# A nanobody against a DUF6894 family protein from Sphingopyxis

## The target and its site

The target is a DUF6894 family protein from Sphingopyxis, and the chain shown may be only one domain of it. The binder is a nanobody, a single antibody domain that reaches its target mainly through three loops, CDR1, CDR2 and CDR3. Nothing here was measured at the bench: every structure, contact and outcome is computed. Numbering is sequential along each chain, not an antibody scheme.

Target sequence: MSRFYFHCYGLGDVLEDIEGAVLADEAAARARAIVSLRDMMAGDVIKGLLDTRLAIEIIDERGRPVARIGCDEALRIMS

Starting nanobody: DVQLQASGGGSVQAGGSLRLSCVASQNIDDFSIMGWYRQVPGSQRERVALILSGKIFYAGSVEGRFTISRDNAKNSIYLQMNNLKPEDSAVYYCRAKGEGNYWGQGTQVTVSS

In silico complex, binder last:
């Protein structure tokens, strides 16, 4: 169990995750980031918006980058 | 224990430029977040510019006028402030976050009309 931080960015701005969340491991953190990114995009889509540059940067409790989760990892877009 | 030393503030007329510097006491590669914030008396600190794992973000009010940069060899970050406006007047703070969250001493920027 360790604390991970999920910083969200897009539209030229950053939403810093101040509190973080305690999770089992990196795999759990990646899974949570995918769900979170999907939730945020769903809310934007309801408003008629989709910014595919939206992403979550996962940072561990020592301040080290763990992963970056983007729309290409959270969605499959068909056209 | 990390120390951040900010410098480069001063007084300028509107339209002028200043360059702020922030020197860290250790290797800045240890920090996933580095940036500049500013505060006017009676208000909360606001983010001006941020580097998050190599990605750069600006507040909308300064985009196109301010540029954040880093020099790993000097353990420093900089804020180049161009086309300054009176509303840019504030105390500017540098910040570094890795395992801990560290703030530099403020440097006053005053822009007269």
């Amino acid at each position: 169990m360790s604390r991970f931080y999920f910083h969200c960015y897009g539209l030229g701005d950053v939403l810093e995750d101040i509190e973080g969340a305690v999770l089992a491991d990196e795999a759990a953190a990646r899974a949570r980031a995918i769900v979170s990114l999907r939730d945020m995009m769903a809310g934007d889509v309801i408003k008629g918006l989709l910014d595919t540059r939206l992403a979550i940067e996962i940072i561990d409790e020592r301040g080290r980058p763990v992963a970056r989760i983007g729309c290409d990892e959270a969605l499959r877009i068909m056209s | 224990d990390v120390q951040l030393q900010a410098s480069g503030g001063g007084s300028v007329q509107a339209g002028g430029s200043l360059r702020l510097s922030c020197v860290a006491s250790q290797n800045i590669d240890d920090f996933s977040i580095m940036g500049w914030y500013r505060q006017v008396p009676g208000s909360q600190r606001e983010r001006v510019a941020l580097i998050l794992s190599g990605k750069i973000f600006y507040a909308g009010s300064v985009e196109g006028r301010f540029t954040i940069s880093r020099d790993n060899a000097k353990n420093s970050i900089y804020l180049q402030m161009n086309n300054l406006k009176p509303e840019d007047s504030a105390v500017y703070y540098c910040r570094a976050k890795g395992e801990g969250n560290y703030w530099g001493q403020g440097t006053q920027v005053t822009v007269s009309s």

The site combines strands and loops. Target residues Y5, H7, Y9, E57 and I59 lie in strands and offer rings, a greasy side chain and one acid. Around them, one loop carries G12, D13, V14 and E16, and another carries E61, R62, G63, R64 and P65. The surface is therefore mixed: greasy patches sit beside acids on one side and arginines on the other.

In the starting model, binder CDR2 covers the strands and the V14 loop. L52 packs against H7 and Y9, L50 against V14, and F57 against Y9, D13 and V14, while S53 hydrogen-bonds to E57. Framework residue R47 pairs with D13, and R95 in CDR3 pairs with E16. CDR1 supplies I33, against H7 and E16, and S32, which packs on I59 and hydrogen-bonds to the backbone of G63. E99 in CDR3 meets R62.

## The strand face, opposite CDR2

The first design makes two neighboring CDR2 swaps, L52R and S53R, in the starting nanobody, which is the first parent. It should bind the target far less tightly than the parent. In the parent, L52 rests on target H7 and Y9, and S53 hydrogen-bonds to target E57. Neither new arginine can be placed reliably in the model, so their contacts are unknown. A likely reason is that a long, charged side chain suits the greasy ground under L52 poorly, though an arginine near E57 is reasonable on charge alone. The two swaps came together, so their effects cannot be separated. The parent stays.

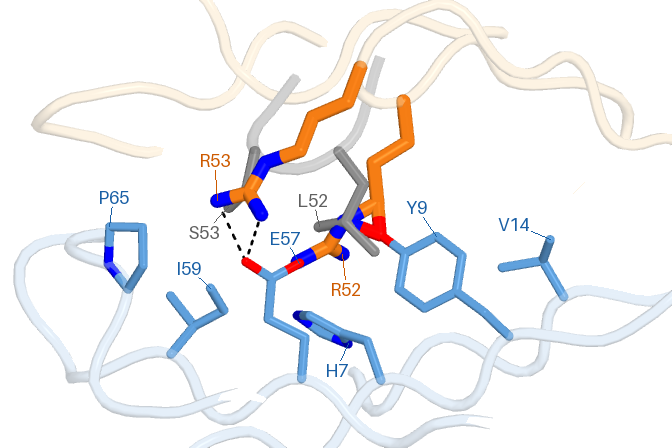
L52R and S53R on the binder, with the old side chains in gray, the new ones in orange and target residues H7, Y9, V14, E57, I59 and P65 in blue. The close-ups each come from a single predicted structure, whose polar contacts are dashed; the description keeps to bonds found in a majority of the models.

## The G63 loop, opposite CDR1

The next design carries S32L in CDR1. Its engagement with the target likely fades, by a clear margin. In the parent, S32 packs on target I59 and its side chain hydrogen-bonds to the backbone of target G63. Leucine is greasy enough for I59 but cannot make that side-chain hydrogen bond, which may be the cost. The model gives no dependable position for L32, so this remains an inference. The parent is unchanged.

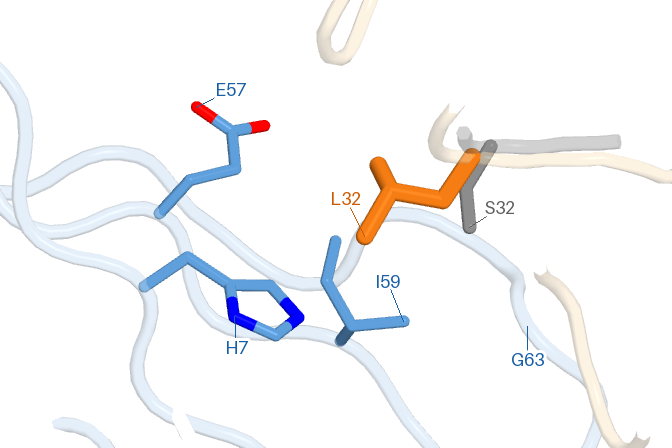
S32L on the binder, with target residues H7, E57, I59 and G63.

One position earlier in CDR1, the next design makes the swap F31L. Given F31L, the model would expect binding that is improved, and clearly so. F31 has no lasting contact with the target in the parent, whereas L31 lightly touches target R62 and G63. Next to it, binder S32 gains a backbone-to-backbone hydrogen bond with G63. Leucine is smaller than phenylalanine, which may let this stretch of CDR1 sit closer to the loop. F31L is carried forward, and this design becomes the parent.

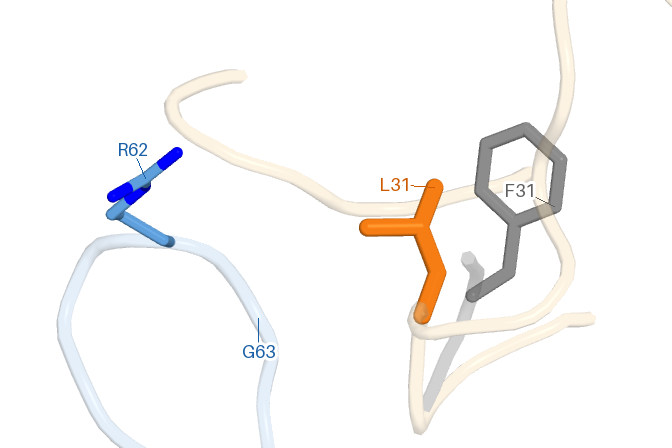
F31L on the binder, with target residues R62 and G63.

## The Y9 and V14 patch, opposite F57

The next design swaps a CDR2 aromatic for a small polar residue, F57N. It should bind the target far less tightly than the parent. F57 packs on target Y9, D13 and V14, a patch with an aromatic ring and a greasy side chain. Asparagine is smaller and polar, so it probably cannot replace that packing, and its modelled position is too uncertain to show what it does instead. The parent stays.

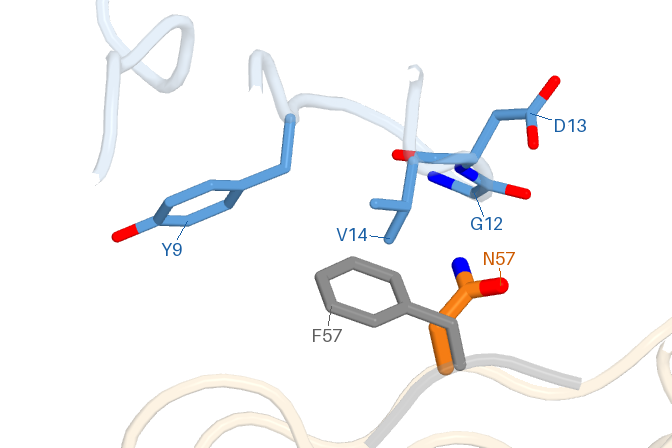
F57N on the binder, with target residues Y9, G12, D13 and V14.

At the same position, F57Q tries a longer polar side chain. The variant's engagement with the target likely fades, and by a large amount. The parent's F57 still has the same three neighbors, Y9, D13 and V14. Glutamine recovers some length but not the greasy, aromatic character, which is a plausible reason for the loss. Its placement is also unreliable in the model. The parent is kept.

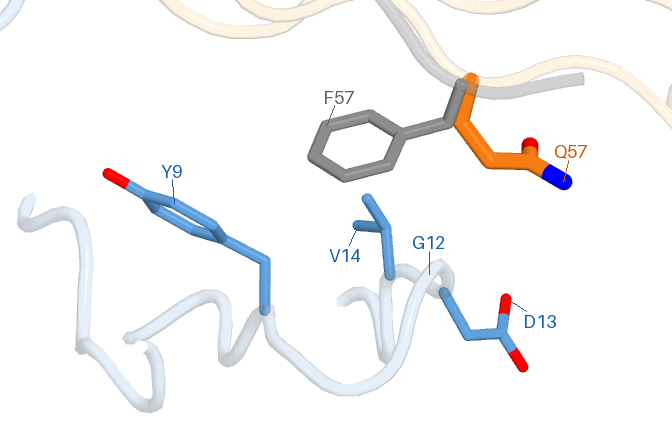
F57Q on the binder, with target residues Y9, G12, D13 and V14.

## The arginine loop, opposite CDR1 and CDR3

The next design pairs a CDR1 swap, D30I, with a CDR3 swap, G98V. Given D30I and G98V, the model would expect binding that is greatly diminished. In the parent, D30 packs on target R64 and forms a salt bridge with it, while G98 lies lightly against E61, R62 and G63. Isoleucine has no charge to offer R64, which may account for part of the loss. Neither new side chain has a trustworthy position, and nothing here separates one swap from the other. The parent stays.

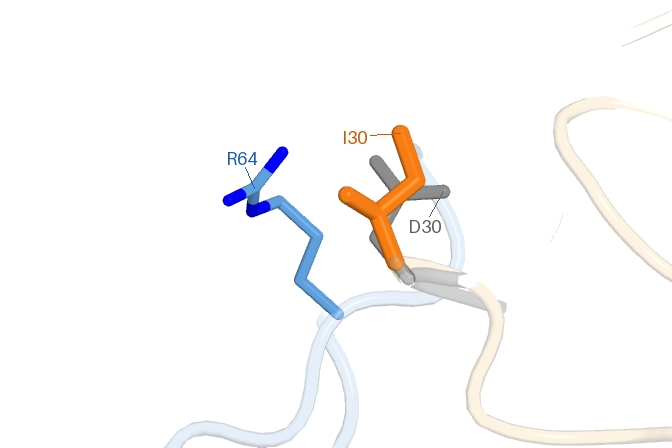
D30I on the binder, from the design that also carries G98V, with target residue R64.

The next design also joins CDR1 and CDR3, with S32G and E99R. It should bind the target far more tightly than the parent. G32 gives up the serine's packing on target I59 and its side-chain hydrogen bond, but keeps the backbone-to-backbone bond with G63. R99 packs on target R62 despite the like charges, where E99 made only slight contact with E61 and R62. Elsewhere on the binder, L31 now packs on G63, I33 on I59 and S53 on P65. These added contacts fit a closer overall match, but they do not show which swap matters more. Both are carried forward in the new parent.

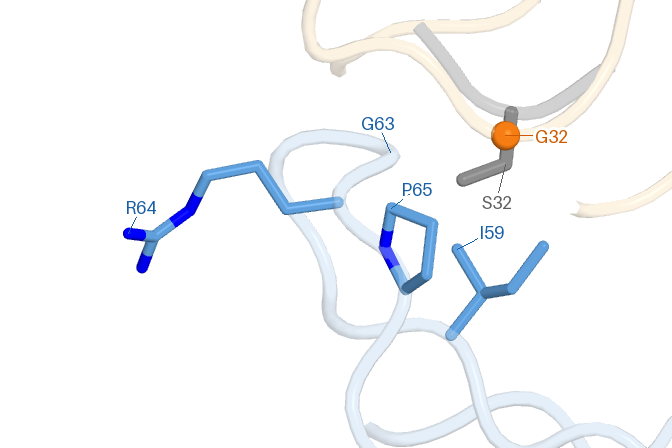
S32G on the binder, from the design that also carries E99R, with target residues I59, G63, R64 and P65.

The next design returns to the same CDR1 position with G32P. Its engagement with the target likely fades, and strongly. The parent's G32 has no side chain and meets the target through a backbone-to-backbone hydrogen bond with G63. Proline's rigid ring restricts the backbone, so it may well disturb that bond. The model does not settle on a position for P32, so the bond's fate cannot be read directly. The parent is unchanged.

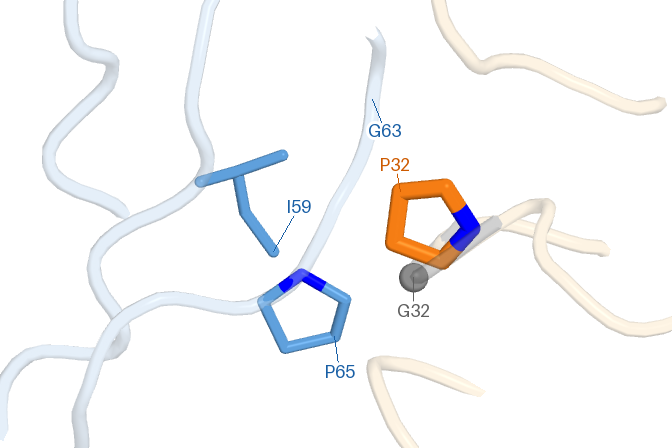
G32P on the binder, with target residues I59, G63 and P65.

## E57 and its surroundings

In CDR2, the next design makes the swap S53L. Given S53L, the model would expect binding that is greatly diminished. The parent's S53 hydrogen-bonds to target E57 and packs on both E57 and P65. Leucine could suit the proline, but it has no polar group for the acid, and that is the likely cost. Its own contacts cannot be read with confidence. The parent stays.

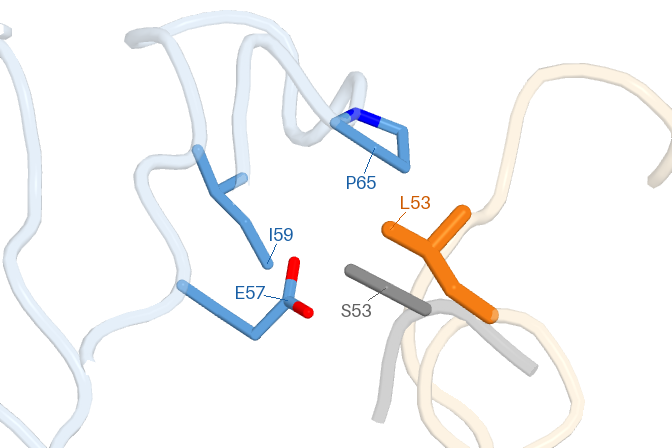
S53L on the binder, laid onto the earlier design's pose, with target residues E57, I59 and P65.

The next design exchanges one greasy CDR1 side chain for another, L31M. It should bind the target far less tightly than the parent. L31 packs on target G63, while M31 only grazes it, and binder I33 also loses its packing on target I59. Methionine is similar in character but longer and more flexible, which may make for a looser fit. The parent is kept.

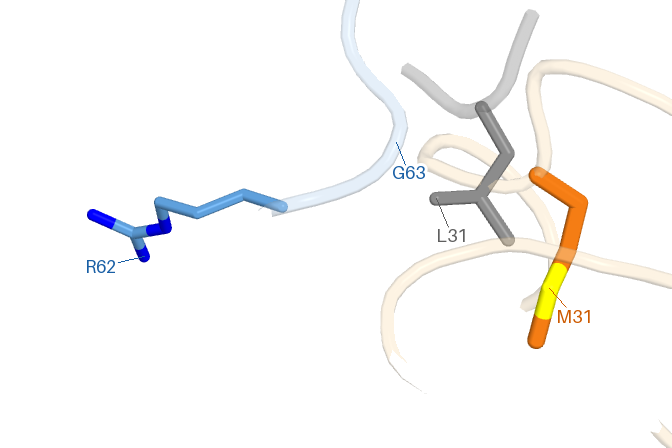
L31M on the binder, with target residues R62 and G63.

Back at the CDR2 aromatic, the next design carries F57H. Its engagement with the target likely fades, again by a large amount. Here the contacts look the same before and after: both F57 and H57 pack on target Y9 and V14. Histidine keeps a ring, but a smaller and more polar one, which may weaken the packing. The contact list alone does not explain so large a drop. The parent stays.

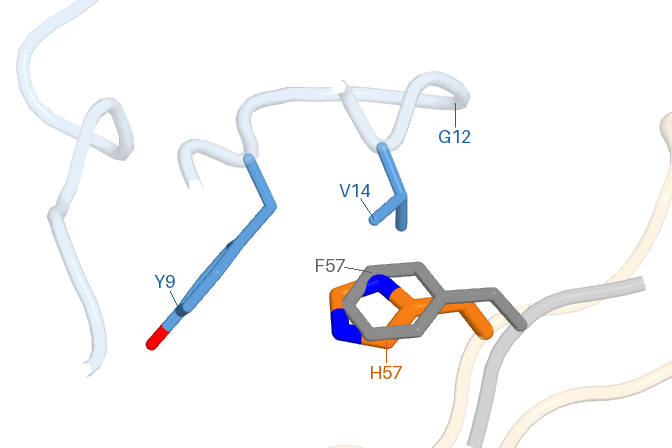
F57H on the binder, with target residues Y9, G12 and V14.

## The tip of CDR3 and the CDR2 surface

The next design makes the swap G100D in CDR3. Given G100D, the model would expect binding that is clearly improved. Neither G100 nor D100 has a lasting contact with the target, so the contacts do not explain the gain. The swap adds a negative charge and a side chain to the loop, but how that helps is left open. G100D is carried forward, and this design is the new parent.

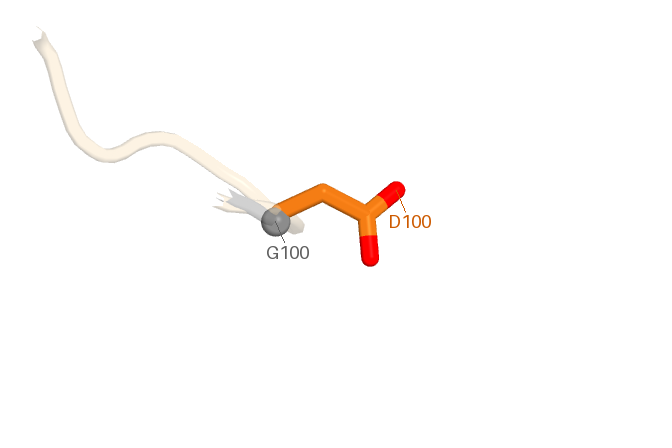
G100D on the binder, with no target residue close enough to be drawn.

The next design changes two CDR2 residues, S53G and K55W. It should bind the target far less tightly than the parent. S53 hydrogen-bonds to target E57 and packs on E57 and P65, and K55 packs on target Y9. Glycine has no side chain with which to keep the link to E57, a probable part of the loss. Tryptophan might have been expected to suit Y9, but neither new residue is placed dependably, and the pair cannot be untangled. The parent stays.

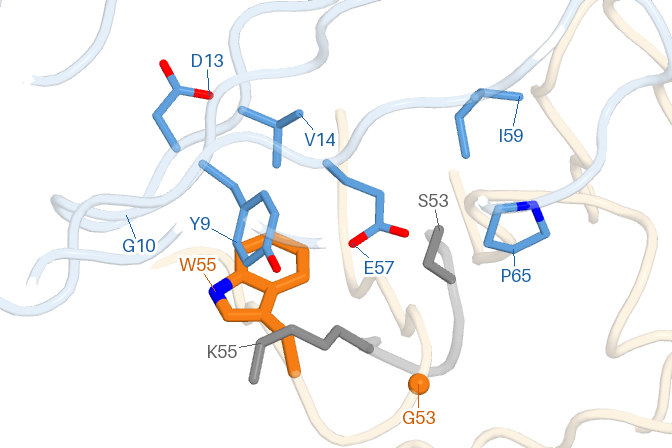
S53G and K55W on the binder, with target residues Y9, G10, D13, V14, E57, I59 and P65.

Next comes F57M, a greasy replacement without a ring. The variant's engagement with the target likely fades, and markedly. In the parent, F57 packs on target Y9 and V14. Methionine is greasy too, so losing the flat aromatic ring is the more likely problem, although M57 has no reliable modelled position to confirm it. The parent is unchanged.

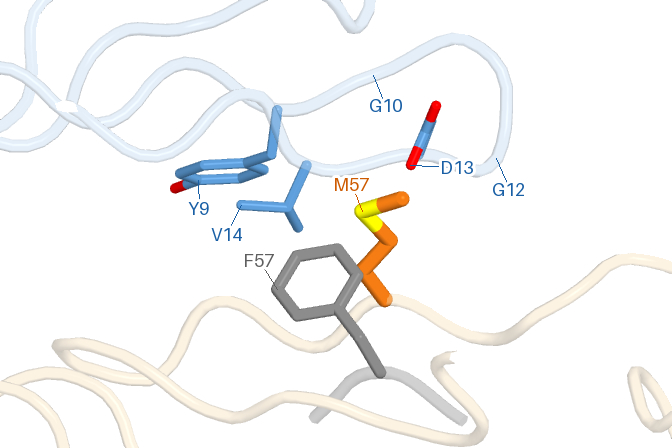
F57M on the binder, with target residues Y9, G10, G12, D13 and V14.

In CDR1, the next design carries L31D. Given L31D, the model would expect binding that is greatly diminished. The parent's L31 packs on target G63. Aspartate brings a negative charge near target arginines R62 and R64, yet it gives up the greasy side chain, and that loss may outweigh any gain from charge. The model leaves D31's position unclear. The parent stays.

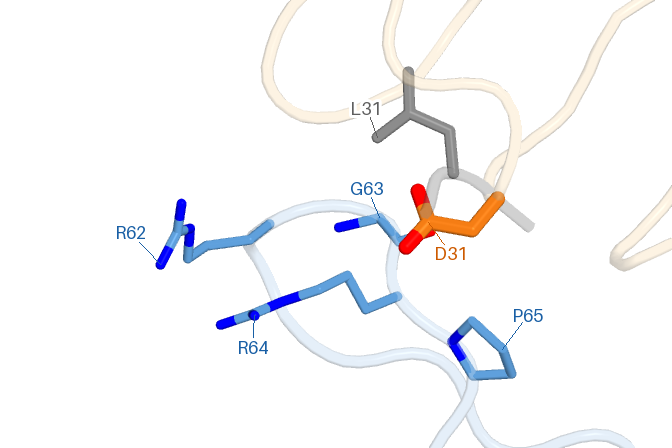
L31D on the binder, with target residues R62, G63, R64 and P65.

The next design swaps one greasy CDR2 side chain for a larger one, L52F. It should bind the target far less tightly than the parent. L52 packs on target H7, V14 and E57, and F52 keeps all three while adding Y9. More contact does not help here. The bulkier ring may crowd a snug spot, though the contacts do not show this directly. The parent is retained.

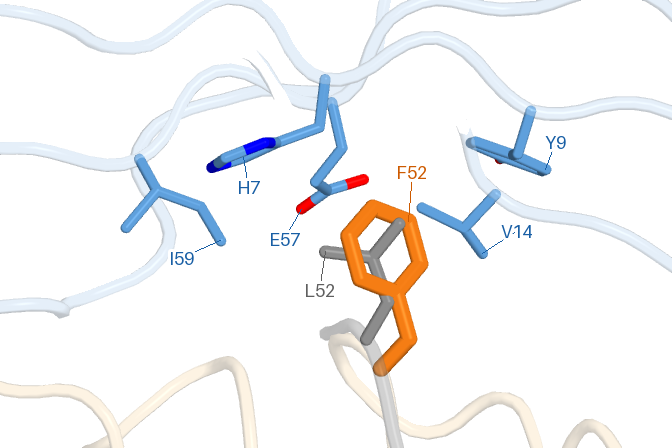
L52F on the binder, with target residues H7, Y9, V14, E57 and I59.

## What this target wants from a binder

The best design overall is the parent that gained G100D. It carries F31L, S32G, E99R and G100D, and is predicted to bind far more tightly than the starting nanobody.

Final nanobody: DVQLQASGGGSVQAGGSLRLSCVASQNIDDLGIMGWYRQVPGSQRERVALILSGKIFYAGSVEGRFTISRDNAKNSIYLQMNNLKPEDSAVYYCRAKGRDNYWGQGTQVTVSS

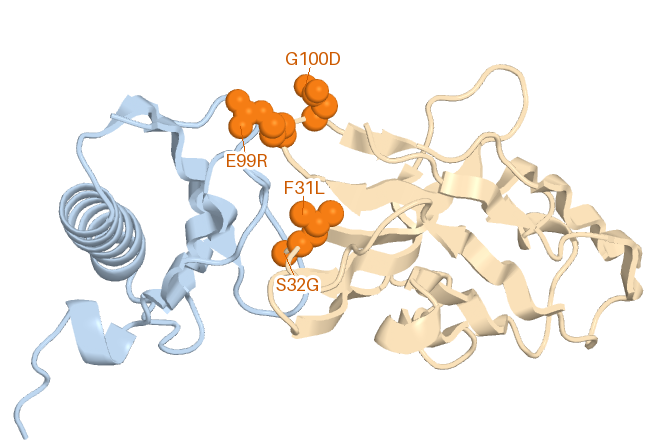
The whole final complex, with the target in pale blue, the binder in pale orange and the side chains that differ from the start as orange spheres.

The predictions favor a binder that lays a greasy, closely fitted CDR2 over the strands and the V14 loop. Position 57 wants phenylalanine, against target Y9 and V14: asparagine, glutamine, histidine and methionine are all predicted to be much weaker, so neither a ring nor greasiness alone seems sufficient. Position 52 favors leucine, against H7, V14 and E57. Phenylalanine is predicted to be much worse there, and arginine looks doubtful, though it was tried only alongside S53R.

Position 53 favors a small polar side chain that can hydrogen-bond to E57. Leucine is predicted to cost a great deal, and the designs with arginine or glycine there also fall, each with a second swap that shares the blame. K55, against Y9, is best left alone for now, since tryptophan was tried only in company.

In CDR1, position 31 favors leucine, against G63, over phenylalanine, methionine and aspartate. Position 32 sits close to the backbone of G63. Glycine is present in the best design, while leucine in place of the earlier serine and proline in place of glycine are both predicted to hurt. Keeping D30 near R64 is sensible, although the evidence comes from a paired swap.

The charged contacts are worth preserving as well: in the final model, R47 pairs with D13 and E16, and R95 with E16. Neither was varied, so their importance is an inference. R99 packs on R62 despite the like charges, and its benefit cannot be separated from that of S32G. D100 is predicted to help without touching the target, for reasons that remain open.

Overall, the predictions advise against polar or oversized replacements in the greasy CDR2 contacts, against losing the polar partner for E57, and against stiffening CDR1 beside G63.